# Nanobody recognition of a bacterial DUF1643 protein

The target is a bacterial protein containing DUF1643, a domain of unknown function. The site addressed here is built mostly from loops, with a few helical residues, and mixes nonpolar patches with exposed backbone groups. The binder is a nanobody. All structures and binding changes are computed from modelled interfaces, not measured.

Target sequence: MIQTAIISDCQQYRYELRRVWDDTKPLALFIGLNPSTADAETDDNTSRVCINYAKRWGYGGLLLGNLFAFRSTDQSALYTASDPVGSDNDAWLRRLQAEAAIVICAWSATGSYRNRDKAVLGFLHNPHCLTKLKSGYPGHPLYKSADLQPVPYER

Starting nanobody: EVQLVESGGGVVQPGRSLRLSCAASGFTLSLYDMHWVRQAPGKGLEWIGNIVFGGITDYNPSLKSLVTISRDDSTNTLYLQMNSLRAEDTAIYYCARAEGSFSDLAYWGKGTLVTVSS

Computed backbone of the complex, before any changes:
Amino acid sequence: MIQTAIISDCQQYRYELRRVWDDTKPLALFIGLNPSTADAETDDNTSRVCINYAKRWGYGGLLLGNLFAFRSTDQSALYTASDPVGSDNDAWLRRLQAEAAIVICAWSATGSYRNRDKAVLGFLHNPHCLTKLKSGYPGHPLYKSADLQPVPYER
Amino acid sequence: EVQLVESGGGVVQPGRSLRLSCAASGFTLSLYDMHWVRQAPGKGLEWIGNIVFGGITDYNPSLKSLVTISRDDSTNTLYLQMNSLRAEDTAIYYCARAEGSFSDLAYWGKGTLVTVSS
């Protein structure tokens, strides 16, 4: 099992979380809002749920990226950070998409902060989501049916 | 100190309505994504919906319950309006504050019990 993370030298940004349990199967990429506590050795609730969906759908690994690479457990810190995106984040998201067989958007309405969702959607290829919320934003993965299947996400 | 206190639960008959409140203290409620989550007896946690810092509300599309989330920034209070209640809506209802990108909901109230029964 591969269990890694790409974290910036300053420790303020996480660009990638990687979990591979079957290297003969394709990878699924989830894109959330911003990282919290998960790192190379530790999963959080979000990473565990995303792993379980990917396994259920028949994928062999999880890639987890975010609209904002800025690491914080306090949401308000995202709004006061001078650079919440991270200078390398677009490059990492493009690499992750190229490696993944499917891209699942999961950032909720909060992803519209600074029009960041529009910027990322501009370079995504055939994005999907778990749920399309009434507001039109792609829903987050926590506390929802385990039976959800990816659906194409159209803005 | 961050605190969330739910109120308004109780026993109600099917078909009736109920409004739950969540009083927040120690933080400005409008700067955070706020969530309602419930747990029916013997079941896991089920996400009901949220209201994000910009005021947009969203709901679990799999949820058949008729609910509306709102907040009053002047009283720092979150609300859950539930209509046409059914026995399946019997649960402990929690409000919770998000922590980062859908990681854990880090701060939870103690919950308020809603029992829908004749």

Residues are numbered sequentially along each chain, without an antibody numbering scheme. In the starting complex, the nanobody's first binding loop, CDR1, sets Y32 and D33 against the target's D74 to S76 stretch. CDR2 meets target Y79, A109 and the L133 to S135 loop, while CDR3 reaches target N34, T73 and H140. Framework residues gather around target Y143. Each mutant is made from, and compared with, the best design so far, called the working design.

## F53V + S103G

Predicted binding is improved by F53V + S103G. In CDR2, the phenylalanine rested on target Y79, whereas the smaller valine only grazes it and Q75. In CDR3, position 103 makes little contact as either serine or glycine, but nearby G100 gains a backbone hydrogen bond with target T73. Glycine may let the loop settle more comfortably, although neither edit can be credited alone. Both enter the working design.

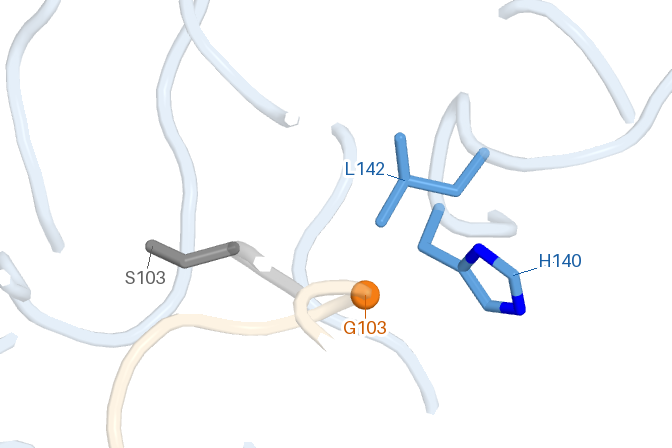
S103G near target H140 and L142, with the old binder laid onto the new pose, the old side chain in gray, the new residue in orange and the target in blue. Here and below, any dashes link polar atoms that lie close in one sampled model; the discussion ignores those that don't recur across predictions.

## G100N + G103D

G100N + G103D leaves predicted binding about unchanged. Within CDR3, N100 trades the backbone bond to target T73 for a hydrogen bond to the backbone of target N34 and contact with S36. D103 lies against target T46 and bonds to it through its own backbone, and binder V53 closes onto target Y79. The new contacts may only repay the lost bond and the cost of taking polar groups out of water. Both glycines stay.

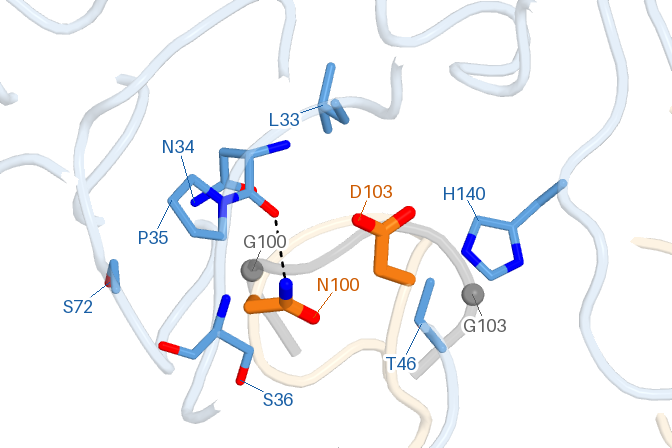
G100N + G103D among target residues including N34, S36 and T46.

## Y59Q

The single CDR2 edit Y59Q is computed to be favorable. Tyrosine and glutamine alike make only glancing contact with target L133, so the local contacts do not explain the gain. Elsewhere, binder V53 now rests on target Y79, which could reflect a small adjustment of CDR2. Q59 is carried forward.

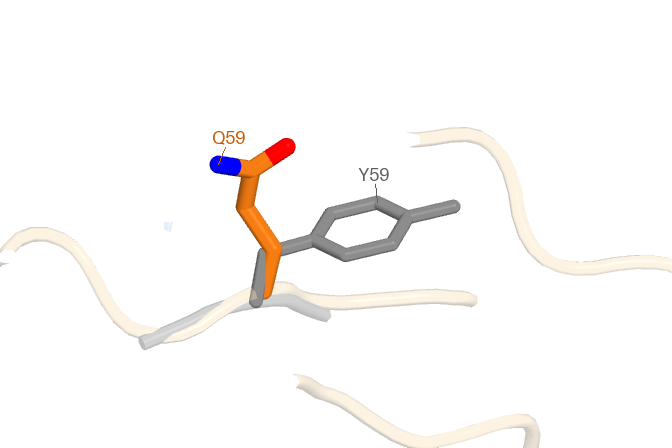
Y59Q, with no target residue close enough to be drawn.

## E99K + D104E

The CDR3 mutant E99K + D104E ranks about level with the working design. Where E99 only brushed target T73, lysine lies against it and forms backbone bonds with target D74 and Q75. Binder position 104 exchanges a hydrogen bond to target N45 for bonds to T46, but the longer glutamate brings its negative charge near target D44. That repulsion may offset the added bonds. Neither edit is kept.

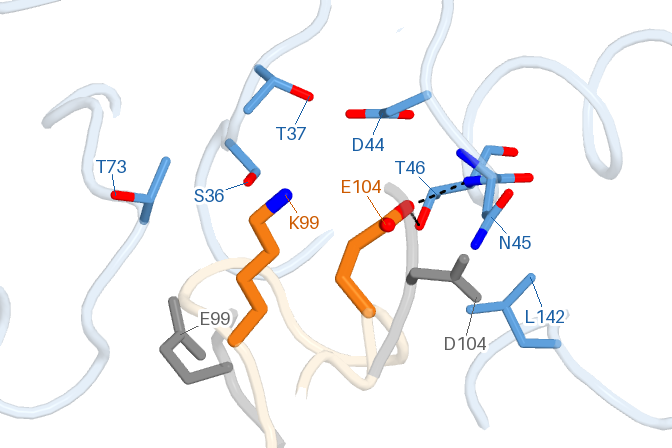
E99K + D104E with target residues including D44, N45, T46 and T73.

## D33N + G100D

The predicted effect of D33N + G100D is negative. In CDR1, asparagine preserves the hydrogen bonds to target Q75 and T110 but loses the snug fit against T110. In CDR3, D100 bonds to target S36 in place of T73. Binder E99 gains a backbone bond with target Q75, while binder Y32 loses its packing there. Moving a negative charge between loops or restricting the glycine position could be responsible. Both edits are dropped.

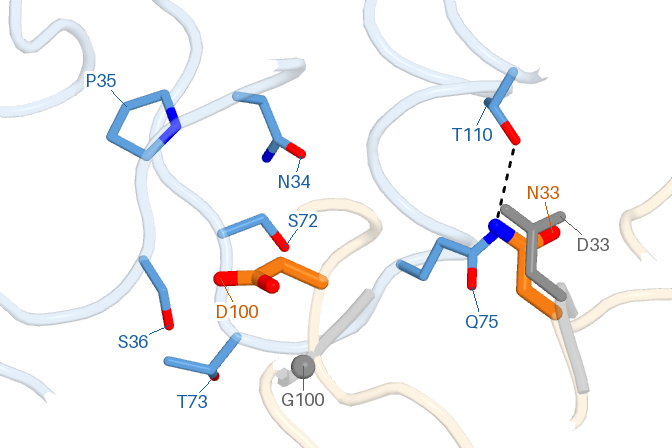
D33N + G100D with target residues including S36, T73, Q75 and T110.

## I56D + E99D

With I56D + E99D, predicted binding is greatly reduced. The CDR2 isoleucine covered target A109, and aspartate finds no lasting contact in its place. In CDR3, D99 sits more firmly on target T73 than glutamate did. A carboxylate is a poor partner for alanine's methyl group, making position 56 the likelier source of the loss, though this pair does not isolate it. The working design stands.

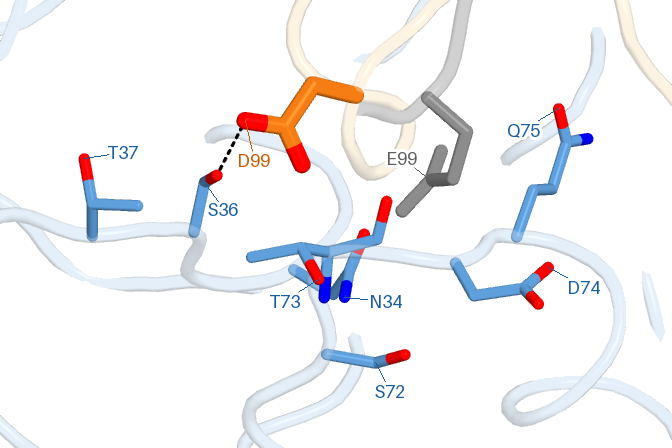
E99D with target residues including T73, D74 and Q75.

## V53W + E99D

V53W + E99D is computed to be roughly neutral. Tryptophan retains valine's contact with target Y79 and extends to target Y113. Binder D99 again meets target T73, this time close to the like charge of target D74. Extra aromatic contact and repulsion may cancel, or both may matter little. Neither edit is adopted.

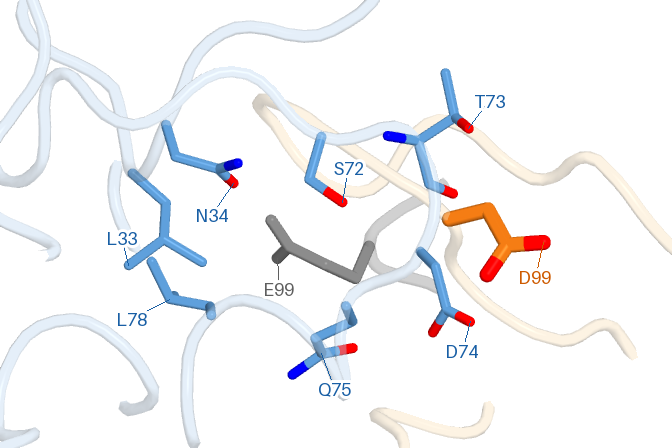
E99D beside the target's S72 to Q75 stretch.

## L31M + D58W

The mutant L31M + D58W ranks far lower, and it cannot be placed reliably on the target, so its contacts are unknown. In CDR1, L31 had only skimmed target Q75 and Y79. In CDR2, however, D58 fitted against target L133 and S135, bonding to the S135 side chain and the backbone of K134 and S135. Losing that network is the more plausible cause. Both edits are discarded.

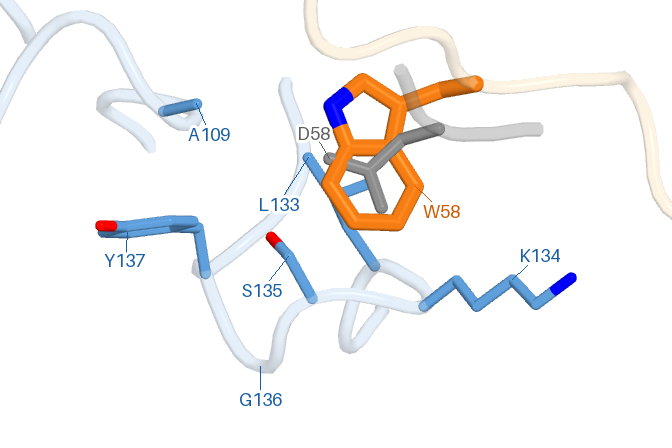
D58W in an uncertain pose, with target A109 and L133 to Y137.

## D58Y

D58Y alone is computed to be strongly unfavorable. Again no dependable arrangement of the complex emerges, but here the loss belongs to a single edit. A compact carboxylate can accept hydrogen bonds from several neighboring donors at once, which a bulky aromatic side chain probably cannot do at the target's K134 and S135. The binder keeps D58.

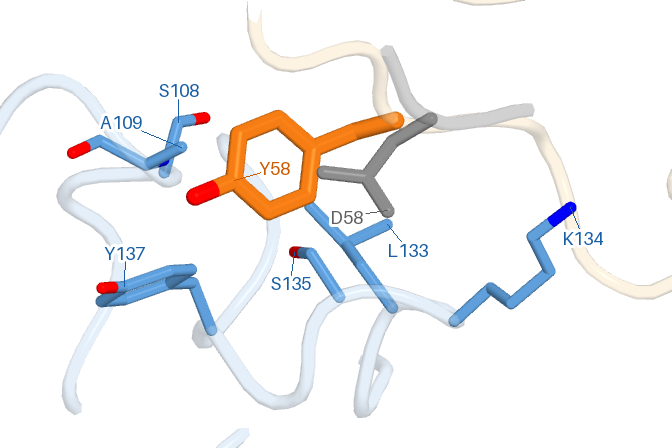
D58Y laid onto the earlier design's pose, near target L133, K134 and S135.

## I56V + E99D

Predicted binding is essentially unchanged by I56V + E99D. Valine maintains isoleucine's contact with target A109, and D99 leans on target T73. Since I56D + E99D differs only at binder position 56, its large loss can now be traced to that aspartate. The position appears to need nonpolar character more than an exact size. The working design remains as it was.

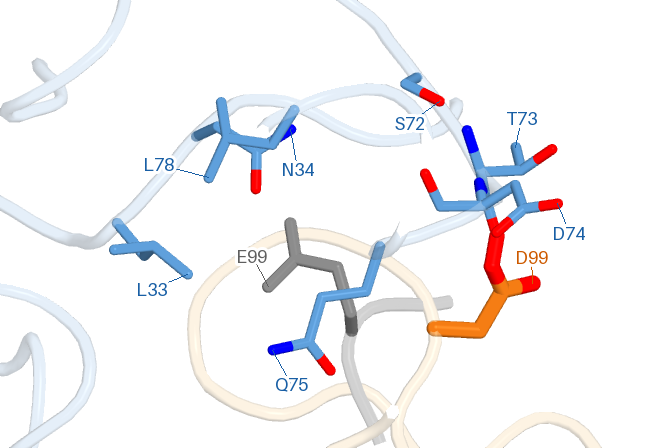
E99D near target N34, T73, D74 and Q75.

## G103H

G103H has no appreciable predicted effect. The CDR3 glycine lightly touched target T46, and histidine makes similarly faint contact with target H140 and L142. There seems to be room for a ring here, but this polar one gains little from it. The edit is not retained.

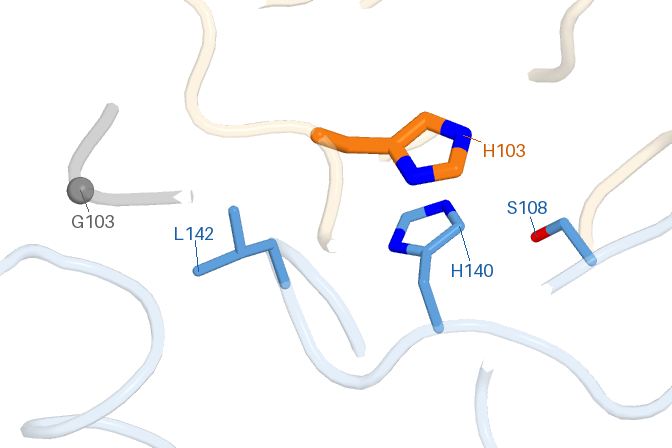
G103H with target S108, H140 and L142, the old binder laid onto the new pose.

## Q59Y + D104A

Q59Y + D104A is expected to give a weaker binder. The restored CDR2 tyrosine, like glutamine, scarcely reaches target L133. In CDR3, alanine gives up aspartate's hydrogen bond to target N45 and only grazes T46 and L142. Reversing the favorable Y59Q edit could account for the decline, so the value of that bond remains uncertain. Q59 and D104 stay.

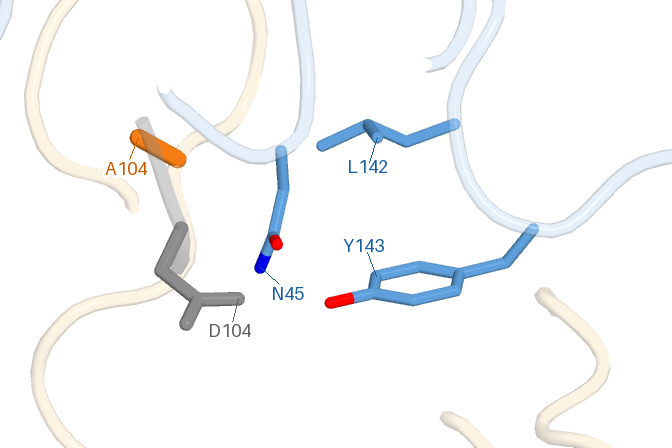
D104A with target N45, L142 and Y143.

## F102Y

F102Y ranks about the same as the working design. Either CDR3 ring contacts target L33. Tyrosine also lies against target S108 and H140, forms a hydrogen bond to S108, and shifts its backbone bond from target T46 to H140. The hydroxyl's new bond may simply replace those it would make with water. Phenylalanine is kept.

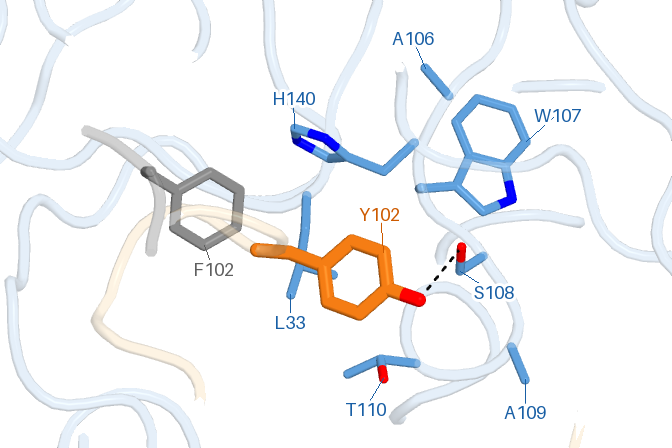
F102Y among target residues including L33, S108 and H140, the old binder laid onto the new pose.

## D58S + E99T

The predicted effect of D58S + E99T is strongly negative. Serine still touches target L133 and bonds to the S135 side chain, but the bonds to the backbone of K134 and S135 disappear. New packing of binder T99 on target T73, and of binder I56 on target Y137, does not compensate. Although E99T may contribute, the result suggests that position 58 needs more than a small polar group. Neither edit is taken up.

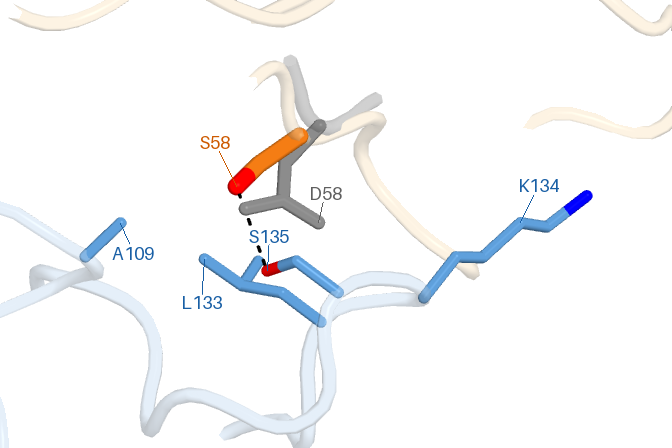
D58S with target A109, L133, K134 and S135.

## V52L + G103H

V52L + G103H sharply reduces predicted binding. Leucine in CDR2 still meets target A109, and H103 now rests on target H140. However, binder Y32 loses its hydrogen bond to target S76, while binder V53 and D58 lose their packing on target Y79 and S135, respectively. Because G103H alone was neutral, the loss points to leucine, by itself or in combination. Its extra bulk may displace neighboring contacts. The pair is rejected.

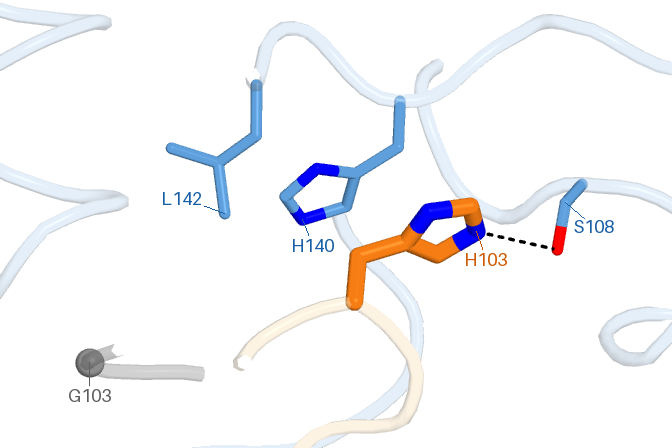
G103H beside target S108, H140 and L142, the old binder laid onto the new pose.

## Y32F + V52A

The mutant Y32F + V52A ranks lower. Without its hydroxyl, the CDR1 ring stays against target D74 and S76 but loses the hydrogen bonds to both, along with its contact with Q75. In CDR2, alanine falls short of target A109 and only brushes T110. Either the missing bonds or the missing nonpolar contact could explain the decline. Y32 and V52 remain.

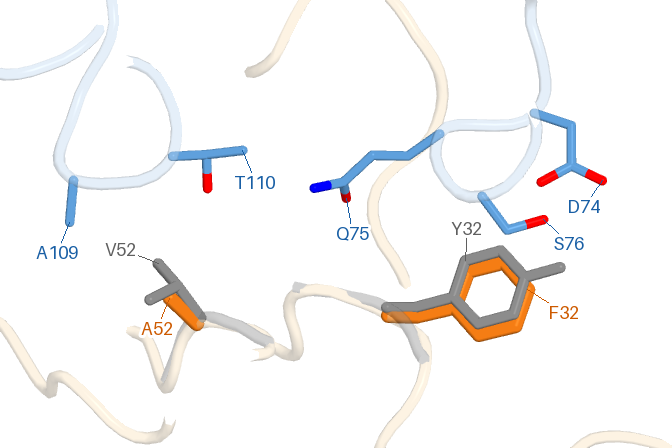
Y32F + V52A with target D74, Q75, S76, A109 and T110.

## E99N + G103F

E99N + G103F is expected to make a stronger binder. N99 replaces a marginal contact at target T73 with a backbone bond to Q75, and F103 lays a ring against target S108 and H140, where glycine offered no side chain. The backbones of binder G100 and F102 gain bonds to target N34. In exchange, binder Y32 loses its bond to target S76, and binder D33 its backbone bond to target Q75. Fuller packing and a better seated CDR3 plausibly outweigh these losses, though the edits' shares cannot be separated. Both are carried forward.

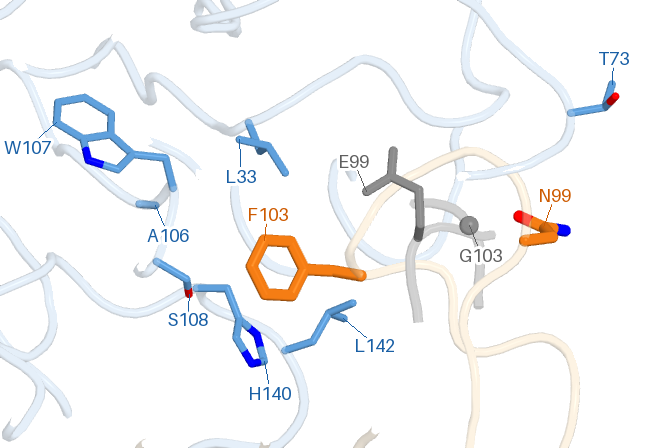
E99N + G103F with target residues including T73, S108 and H140, the old binder laid onto the new pose.

## The final design: F53V + Y59Q + E99N + S103F

The best design overall carries F53V + Y59Q + E99N + S103F, with position 103 having passed through glycine. It ranks far higher than the starting nanobody in predicted binding, and its interface is modelled with confidence.

Final nanobody: EVQLVESGGGVVQPGRSLRLSCAASGFTLSLYDMHWVRQAPGKGLEWIGNIVVGGITDQNPSLKSLVTISRDDSTNTLYLQMNSLRAEDTAIYYCARANGSFFDLAYWGKGTLVTVSS

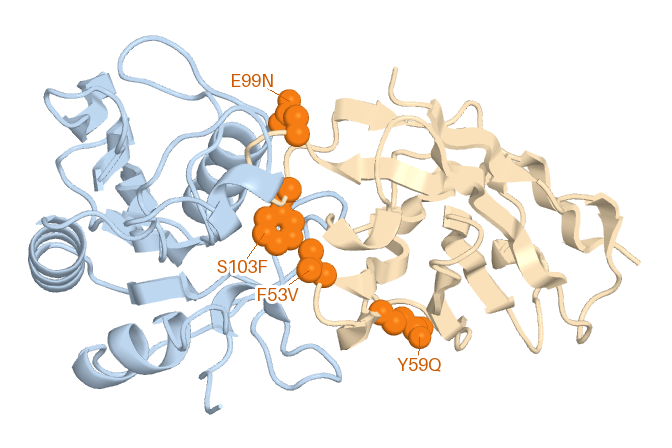
The final complex, with the target in pale blue, the binder in pale orange and the side chains that differ from the start as orange spheres.

## What the target wants from a binder

The predictions are clearest in CDR2. They favor aspartate at binder position 58, where it bonds to the backbone of target K134 and S135. Against target A109 they favor modest nonpolar side chains: valine at 52, and isoleucine or valine at 56. Glutamine is preferred to tyrosine at 59 for no evident contact reason, while position 53, beside target Y79, appears tolerant of size.

In CDR1, the favored design retains Y32 and D33 for hydrogen bonds to target D74, Q75 and T110, although each was edited only as part of a pair. In CDR3, the predictions favor N99 together with F103, in a loop that bonds through its backbone and presents aromatic rings at 102 and 103 to target L33, S108 and H140. Binder framework residues L45, W47 and W108, with CDR3's L105, surround target Y143, but their importance is untested.

The predictions argue against an aromatic residue at binder position 58 or aspartate at 56, and less directly against serine at 58, resizing V52 or removing the Y32 hydroxyl. Additional hydrogen bonds in CDR3 do not reliably improve predicted binding, so preserving the CDR2 contacts comes first.